# Binder notes: the strand edge and arginine-rich face of a DNA repair methyltransferase

The binder covers a surface built from an exposed strand, a neighbouring helix and the loops around them, where greasy patches sit beside charged side chains. The target is methylated-DNA--[protein]-cysteine S-methyltransferase, a repair enzyme that moves alkyl groups from damaged DNA onto one of its own cysteines. Structures and binding outcomes here are all computed; none has been measured.

Target sequence: MALDMHPSETYARLSERSADYHRMAVALDWLAERWQERPSLEEAAEAVGLSPFHFQRTFTRWAGVSPKTFVSAIAHAEARRSLEAGASVLDAAYDAGLSGPSRLHDLFIAQEAATPGEVRRRGAGMTLTYGWAPTPFGRGLFVMAERGLAGLAFSDGDDAATYDDMHRRFPAADWVRDDEAAGQTAVHAFAGGQGPLPIVLIGSPFHIQVWKALLRIPTGATSTYGQVAEWAGKPRAYQATGGAIGANPISLLIPCHRAIAKDGRLTGYHWGLARKAAMLGLEAVQAAG

Starting binder sequence: MTLIGVFQARSKDFEFVLIIDSKTGTVEYHFVKRKGGRLFKGKIKFKNEPINPKKVREELKKEAEKNGLYLDEKLLDYIEEKVEAFLEYVEKYK

In the starting model, strand 1 of the binder pairs backbone to backbone with the target's strand: Thr2, Ile4 and Val6 opposite the target's Gln111, Ile109 and Leu107. The binder's Phe7, Phe86 and Tyr89 gather on the target's Phe108. Charge pairs surround this core: binder Lys82 with target Asp106, binder Asp21 with target Lys212, and binder Glu28 with target Arg216. The starting design is the first reference, and a mutation is carried forward only when its trial is predicted to improve binding.

**Trials**

Trial 1. The predicted binding outcome for glutamine in place of Leu3 together with asparagine in place of Lys82, with the reference as the point of comparison, is a loss. Position 3, in strand 1, rests on the target's Ala110 before and after. Lys82, in helix 2, has a salt bridge with the target's Asp106, while Asn82 only grazes that residue. Losing the positive charge opposite an aspartate is a likely cause, but the two mutations are not separated, and the pose also shifts. The reference stays as it is.

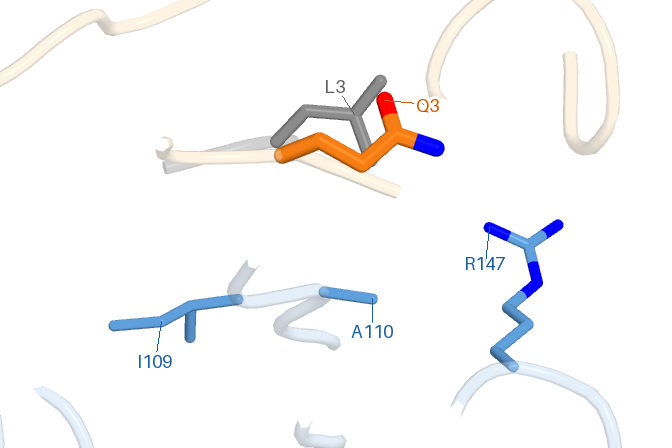
Close-up of glutamine in place of Leu3, with the old side chain gray, the new one orange and the target's Ile109, Ala110 and Arg147 blue. In every panel, a dashed line is a polar contact in that particular model; a bond that most other predictions lack is treated as absent in the text.

Trial 2. What glutamate in place of Leu3 plus phenylalanine in place of Tyr93 does, basically, is leave predicted binding as it was. Glu3 trades the contact with the target's Ala110 for a salt bridge with the target's Arg147. Phe93, in helix 2, stays against Arg147 just as Tyr93 does. The new charge pair may make up for the lost greasy contact. The reference is unchanged.

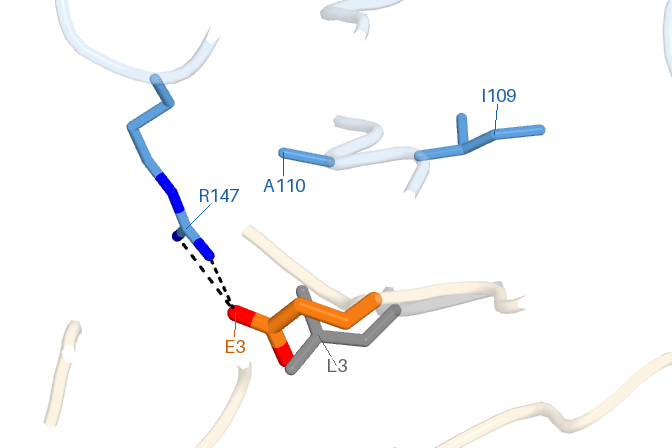
Close-up of glutamate in place of Leu3, with the target's Ile109, Ala110 and Arg147.

Trial 3. Predicted binding of this binder to the target, given leucine in place of Ile4, stays level. The residue sits in the middle of strand 1, and Leu4 keeps every contact of Ile4: the backbone pairing with the target's Ile109 and the packing on Ile109, Gln111 and Lys212. The two side chains are alike in size and greasiness, which probably explains the result. Ile4 remains in the reference.

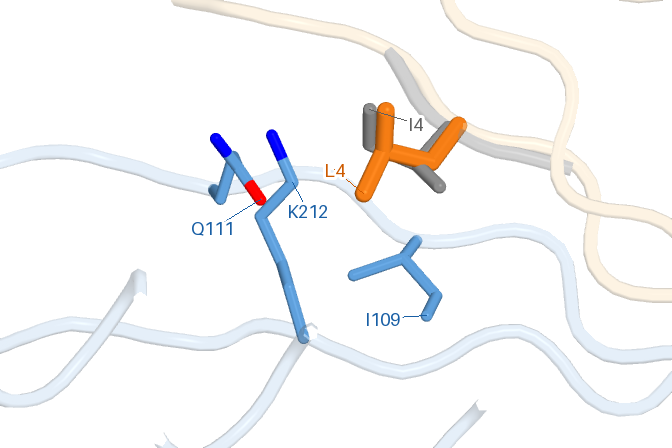
Close-up of leucine in place of Ile4, with the target's Ile109, Gln111 and Lys212.

Trial 4. When glutamate replaces Gly5 and serine replaces Phe86, the complex with the target is predicted to be much weaker. Gly5, in strand 1, lightly touches the target's Leu107 and Phe108, and Phe86, in helix 2, lies against Phe108. Neither new side chain is placed reliably by the model, so its contacts cannot be read. Small, polar serine is a poor substitute for an aromatic ring beside Phe108, which may be part of the cause; the share of Glu5 is unknown. Neither mutation is kept.

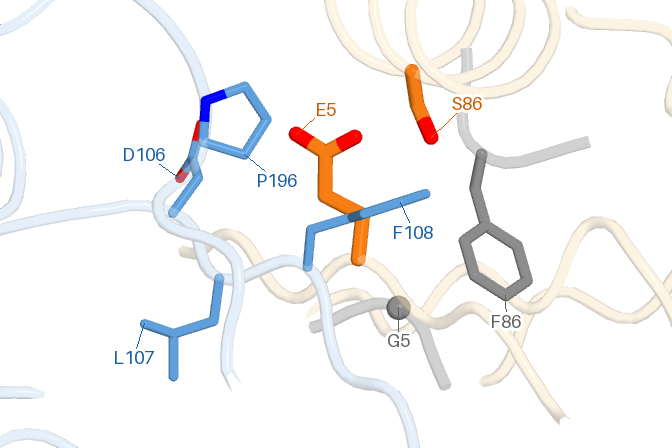
Close-up of glutamate in place of Gly5 and serine in place of Phe86, with the target's Asp106, Leu107, Phe108 and Pro196.

Trial 5. The predicted binding outcome for tyrosine in place of Val17 together with phenylalanine in place of Tyr78, with the reference as the point of comparison, is a wash. Val17, in strand 2, packs on the target's Pro218; Tyr17 keeps that contact, adds Arg216 and hydrogen-bonds to the backbone of Arg216. Tyr78, in helix 2, has a slight contact with the target's Asp106 that Phe78 does not hold. The contacts do not show why the additions at position 17 bring no benefit. The reference stands.

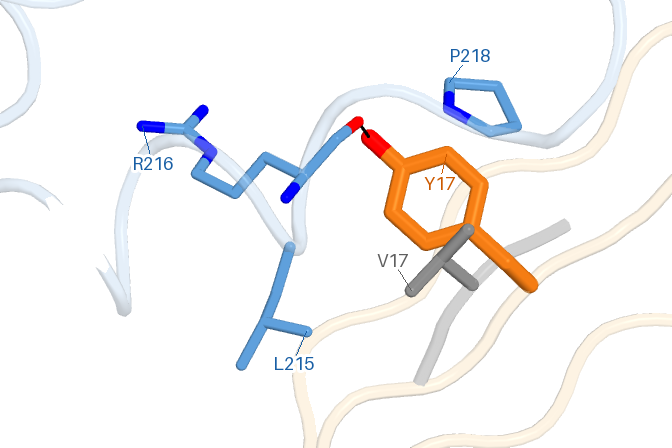
Close-up of tyrosine in place of Val17, with the target's Leu215, Arg216 and Pro218.

Trial 6. What methionine in place of Arg34 does, basically, is leave predicted binding as it was. Arg34, in a loop, hydrogen-bonds to the backbone of the target's Ala287 and Gly289. Met34 cannot do this and only skims Arg80, Asp91 and Ala287. Those hydrogen bonds therefore seem to count for little in this model, perhaps because binder Glu15 now settles on the target's Pro218. Arg34 stays in the reference.

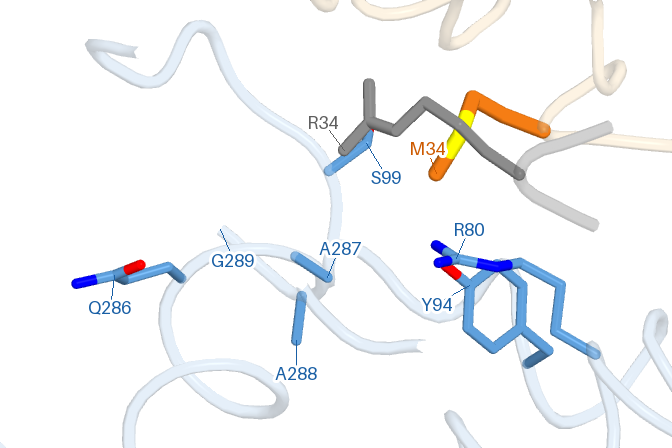
Close-up of methionine in place of Arg34, with the target's Arg80, Asn-free loop neighbours Ser99 and Gln286, and Ala287 to Gly289.

Trial 7. Predicted binding of this binder to the target, given glutamate in place of Lys33, stays level. Lys33, in strand 3, makes only a glancing contact with the target's Arg80, and Glu33 has no lasting contact at all. With so little touching the target here, even a reversed charge probably matters little. The reference keeps Lys33.

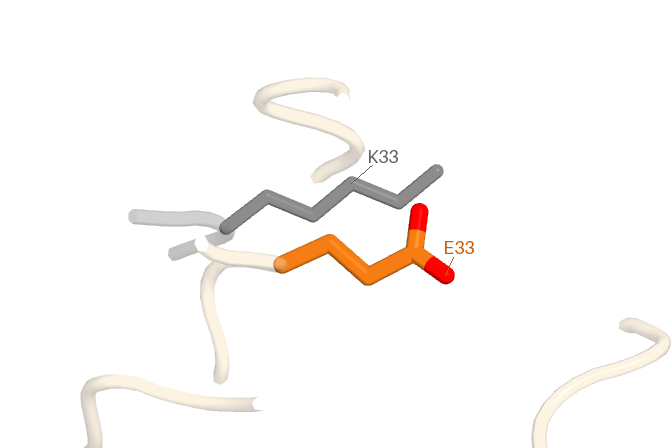
Close-up of glutamate in place of Lys33, where no target residue is close enough to be drawn.

Trial 8. When glutamate replaces Lys43, the complex with the target is predicted to be tighter. Position 43, in strand 4, has no steady contact with the target before or after. Elsewhere, binder Ile4 loses its packing on the target's Gln111, and binder Val6 loses its packing on Leu215. The contacts therefore do not explain the gain. Glu43 is carried into the new reference.

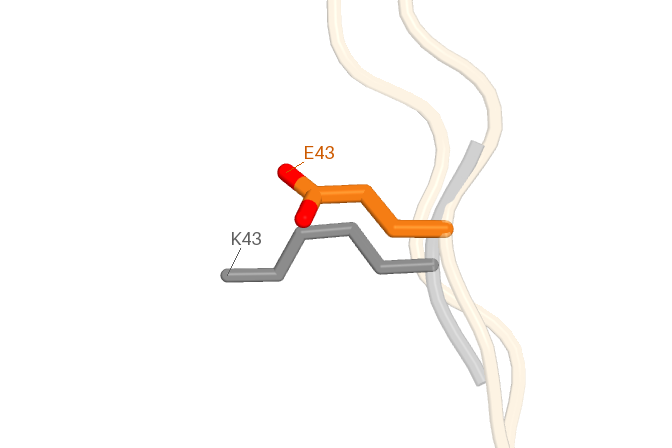
Close-up of glutamate in place of Lys43, where no target residue is close enough to be drawn.

Trial 9. The predicted binding outcome for leucine in place of Met1 together with arginine in place of Phe7, with the reference as the point of comparison, is a heavy loss. Phe7, in strand 1, packs on the target's Asp106 and Phe108. Arg7 gains a salt bridge with Asp106 but gives up Phe108. Met1, in the loop before the strand, packs on the target's Ala110 and Arg147, which Leu1 only skims. The charge pair probably cannot replace the aromatic contact, though Leu1 may share the blame. The reference is unchanged.

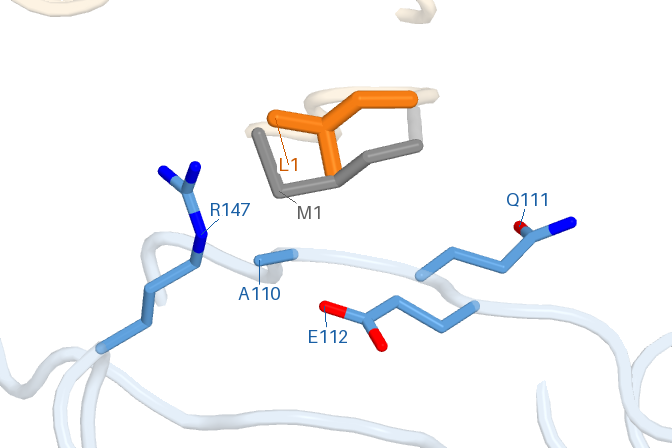
Close-up of leucine in place of Met1, with the target's Ala110, Gln111, Glu112 and Arg147.

Trial 10. What tryptophan in place of Lys74 does, basically, is reduce predicted binding. Position 74, in helix 2, has no steady contact with the target either way. The pose shifts, and binder Arg34 picks up a hydrogen bond to the backbone of the target's Gly289, yet nothing in the contacts accounts for the drop. Lys74 stays in the reference.

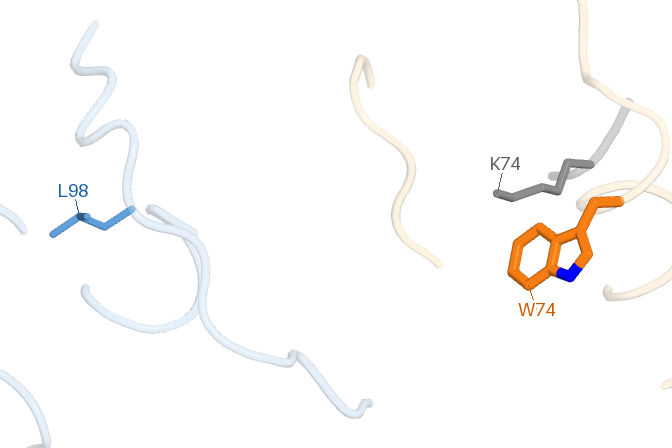
Close-up of tryptophan in place of Lys74, with the target's Leu98.

Trial 11. Predicted binding of this binder to the target, given glutamate in place of Arg38 and tyrosine in place of Lys74, drops. Position 38 is in strand 4 and position 74 in helix 2, and neither holds a steady contact with the target in either version. The contacts again give no reason, and the two mutations cannot be told apart. The reference keeps Arg38 and Lys74.

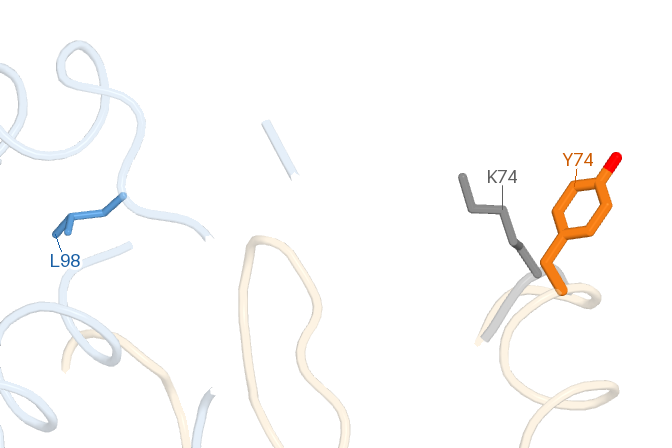
Close-up of tyrosine in place of Lys74, with the target's Leu98.

Trial 12. When lysine replaces Arg10 and leucine replaces Glu15, the complex with the target is predicted to be tighter. Arg10, in strand 1, packs on the target's Ala287; Lys10 keeps that, adds Ser102 and hydrogen-bonds to the backbone of Gly289. Glu15, in strand 2, has a salt bridge with the target's Arg80, which Leu15 exchanges for packing on Pro218 and Ala287. A greasy side chain plausibly suits that proline and alanine, but the credit cannot be divided. Both mutations join Glu43 in the reference.

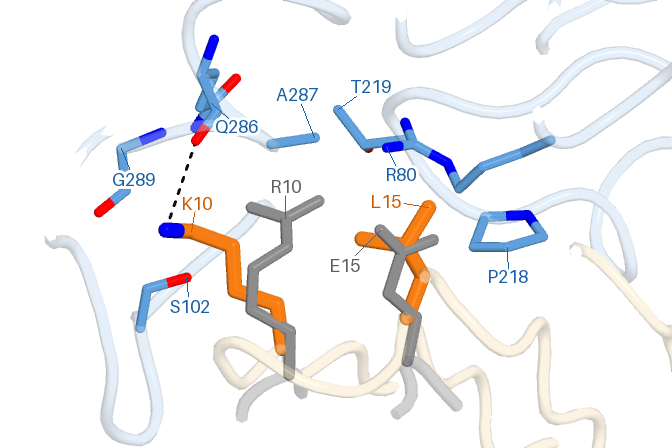
Close-up of lysine in place of Arg10 and leucine in place of Glu15, with the target's Arg80, Ser102, Pro218, Ala287 and Gly289.

Trial 13. The predicted binding outcome for leucine in place of Ala85, with the reference as the point of comparison, is a wash. Ala85, in helix 2, just reaches the target's Phe108, whereas the larger Leu85 packs on both Phe108 and Pro196. Meanwhile, binder Lys10 loses its hydrogen bond to the backbone of Gly289, which may cancel the benefit. Ala85 stays in the reference.

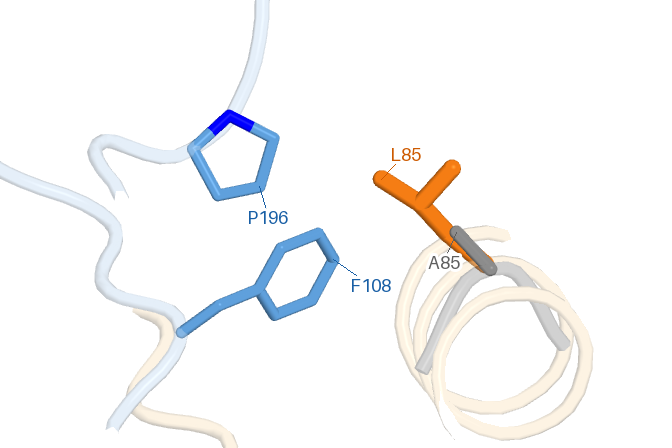
Close-up of leucine in place of Ala85, with the target's Phe108 and Pro196.

Trial 14. What aspartate in place of Gln8 plus phenylalanine in place of His30 does, basically, is boost predicted binding. Gln8, in strand 1, packs on the target's Leu104 and hydrogen-bonds to Thr219. Asp8 keeps the Thr219 hydrogen bonds and adds a salt bridge with the target's Arg103. Phe30, in strand 3, packs on Arg216 as His30 does. The new pairing of opposite charges is a likely contributor, though the mutations are not tested apart. Both are carried forward.

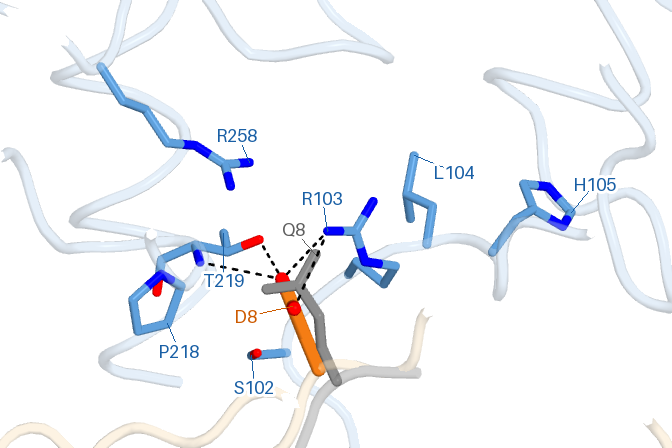
Close-up of aspartate in place of Gln8, with the target's Ser102, Arg103, Leu104 and Thr219.

Trial 15. Predicted binding of this binder to the target, given tryptophan in place of Val32, stays level. Val32, in strand 3, packs on the target's Ala87 and Pro218. Trp32 reaches further, to Ile217, Pro218, Ala221 and Trp231, and hydrogen-bonds to the backbone of Arg216. In exchange, binder Val6 loses Leu215 and binder Lys10 loses Pro101, so gains and losses may balance. Val32 stays in the reference.

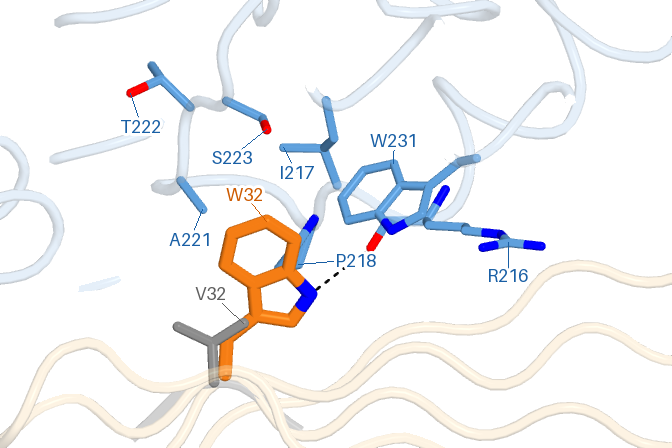
Close-up of tryptophan in place of Val32, with the target's Arg216, Ile217, Pro218, Ala221 and Trp231.

Trial 16. When glutamate replaces Lys12 and methionine replaces Leu15, the complex with the target is predicted to be weaker. Leu15 packs on the target's Val89, Pro218 and Gly220, while Met15 holds Pro218 and turns to Arg80. Lys12, in a loop, only brushes the target's Ala96, and Glu12 has no steady contact. Binder Lys10 also loses Pro101 and Ala287. The reduced nonpolar packing may matter, but the mutations are not separated. The reference is unchanged.

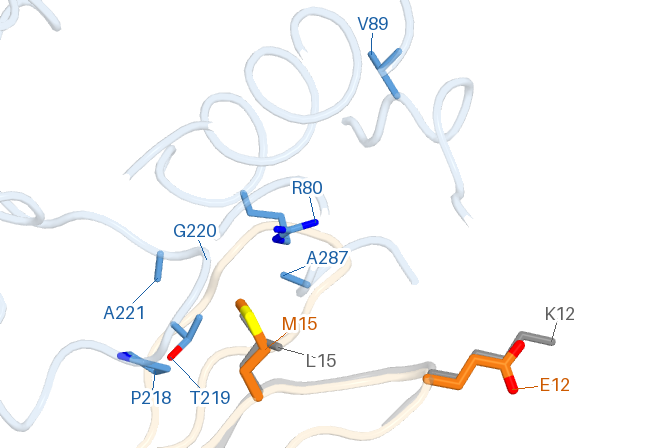
Close-up of methionine in place of Leu15 and glutamate in place of Lys12, with the target's Arg80, Val89, Pro218 and Gly220.

Trial 17. The predicted binding outcome for glutamine in place of Glu28 together with isoleucine in place of Leu39, with the reference as the point of comparison, is a loss. Glu28, in strand 3, has a salt bridge with the target's Arg216, which uncharged Gln28 merely grazes. Leu39, in strand 4, packs on the target's Trp231, while Ile39 moves to Leu83. Binder Asp8 also loses its salt bridge with Arg103. Weaker charge pairing is a plausible cause, with the share of Ile39 unknown. Neither mutation is kept.

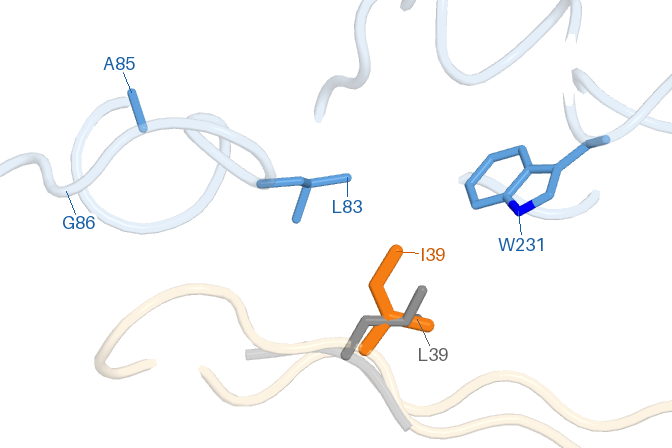
Close-up of isoleucine in place of Leu39, with the target's Leu83, Ala85, Gly86 and Trp231.

**The best design**

The best design is the one from trial 14, carrying Asp8, Lys10, Leu15, Phe30 and Glu43. It is predicted to bind far better than the starting design.

Final binder sequence: MTLIGVFDAKSKDFLFVLIIDSKTGTVEYFFVKRKGGRLFKGEIKFKNEPINPKKVREELKKEAEKNGLYLDEKLLDYIEEKVEAFLEYVEKYK

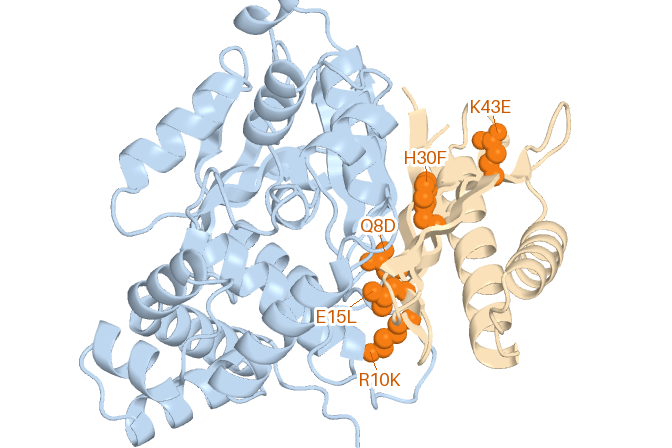
The whole final complex, with the target pale blue, the binder pale orange and the side chains that differ from the start shown as orange spheres.

**What this target wants from a binder**

The predictions favor a binder strand paired along target residues 107 to 111, with a greasy residue at position 4, where isoleucine and leucine do equally well. Aromatic side chains at binder positions 7 and 86 suit the target's Phe108; arginine and serine there appear in the two heaviest losses, each alongside a second mutation.

Around that core, the predictions favor matched charges: lysine at position 82 for the target's Asp106, aspartate at 8 for Arg103, and glutamate at 28 for Arg216. Leucine at 15 suits the nonpolar patch around Pro218, and lysine at 10 suits the nearby loops. All of these rest on paired mutations, so each is a lean rather than a proven rule.

Bigger is not reliably better: larger side chains at positions 17, 32 and 85 add contacts without a predicted gain. Contact with the target is not the whole story either. Glutamate at 43 helps and tryptophan at 74 hurts, and neither touches the target steadily. It is best to avoid aromatics at 74, and to avoid giving up an aromatic contact or a charge pair in the core for a side chain that cannot replace it.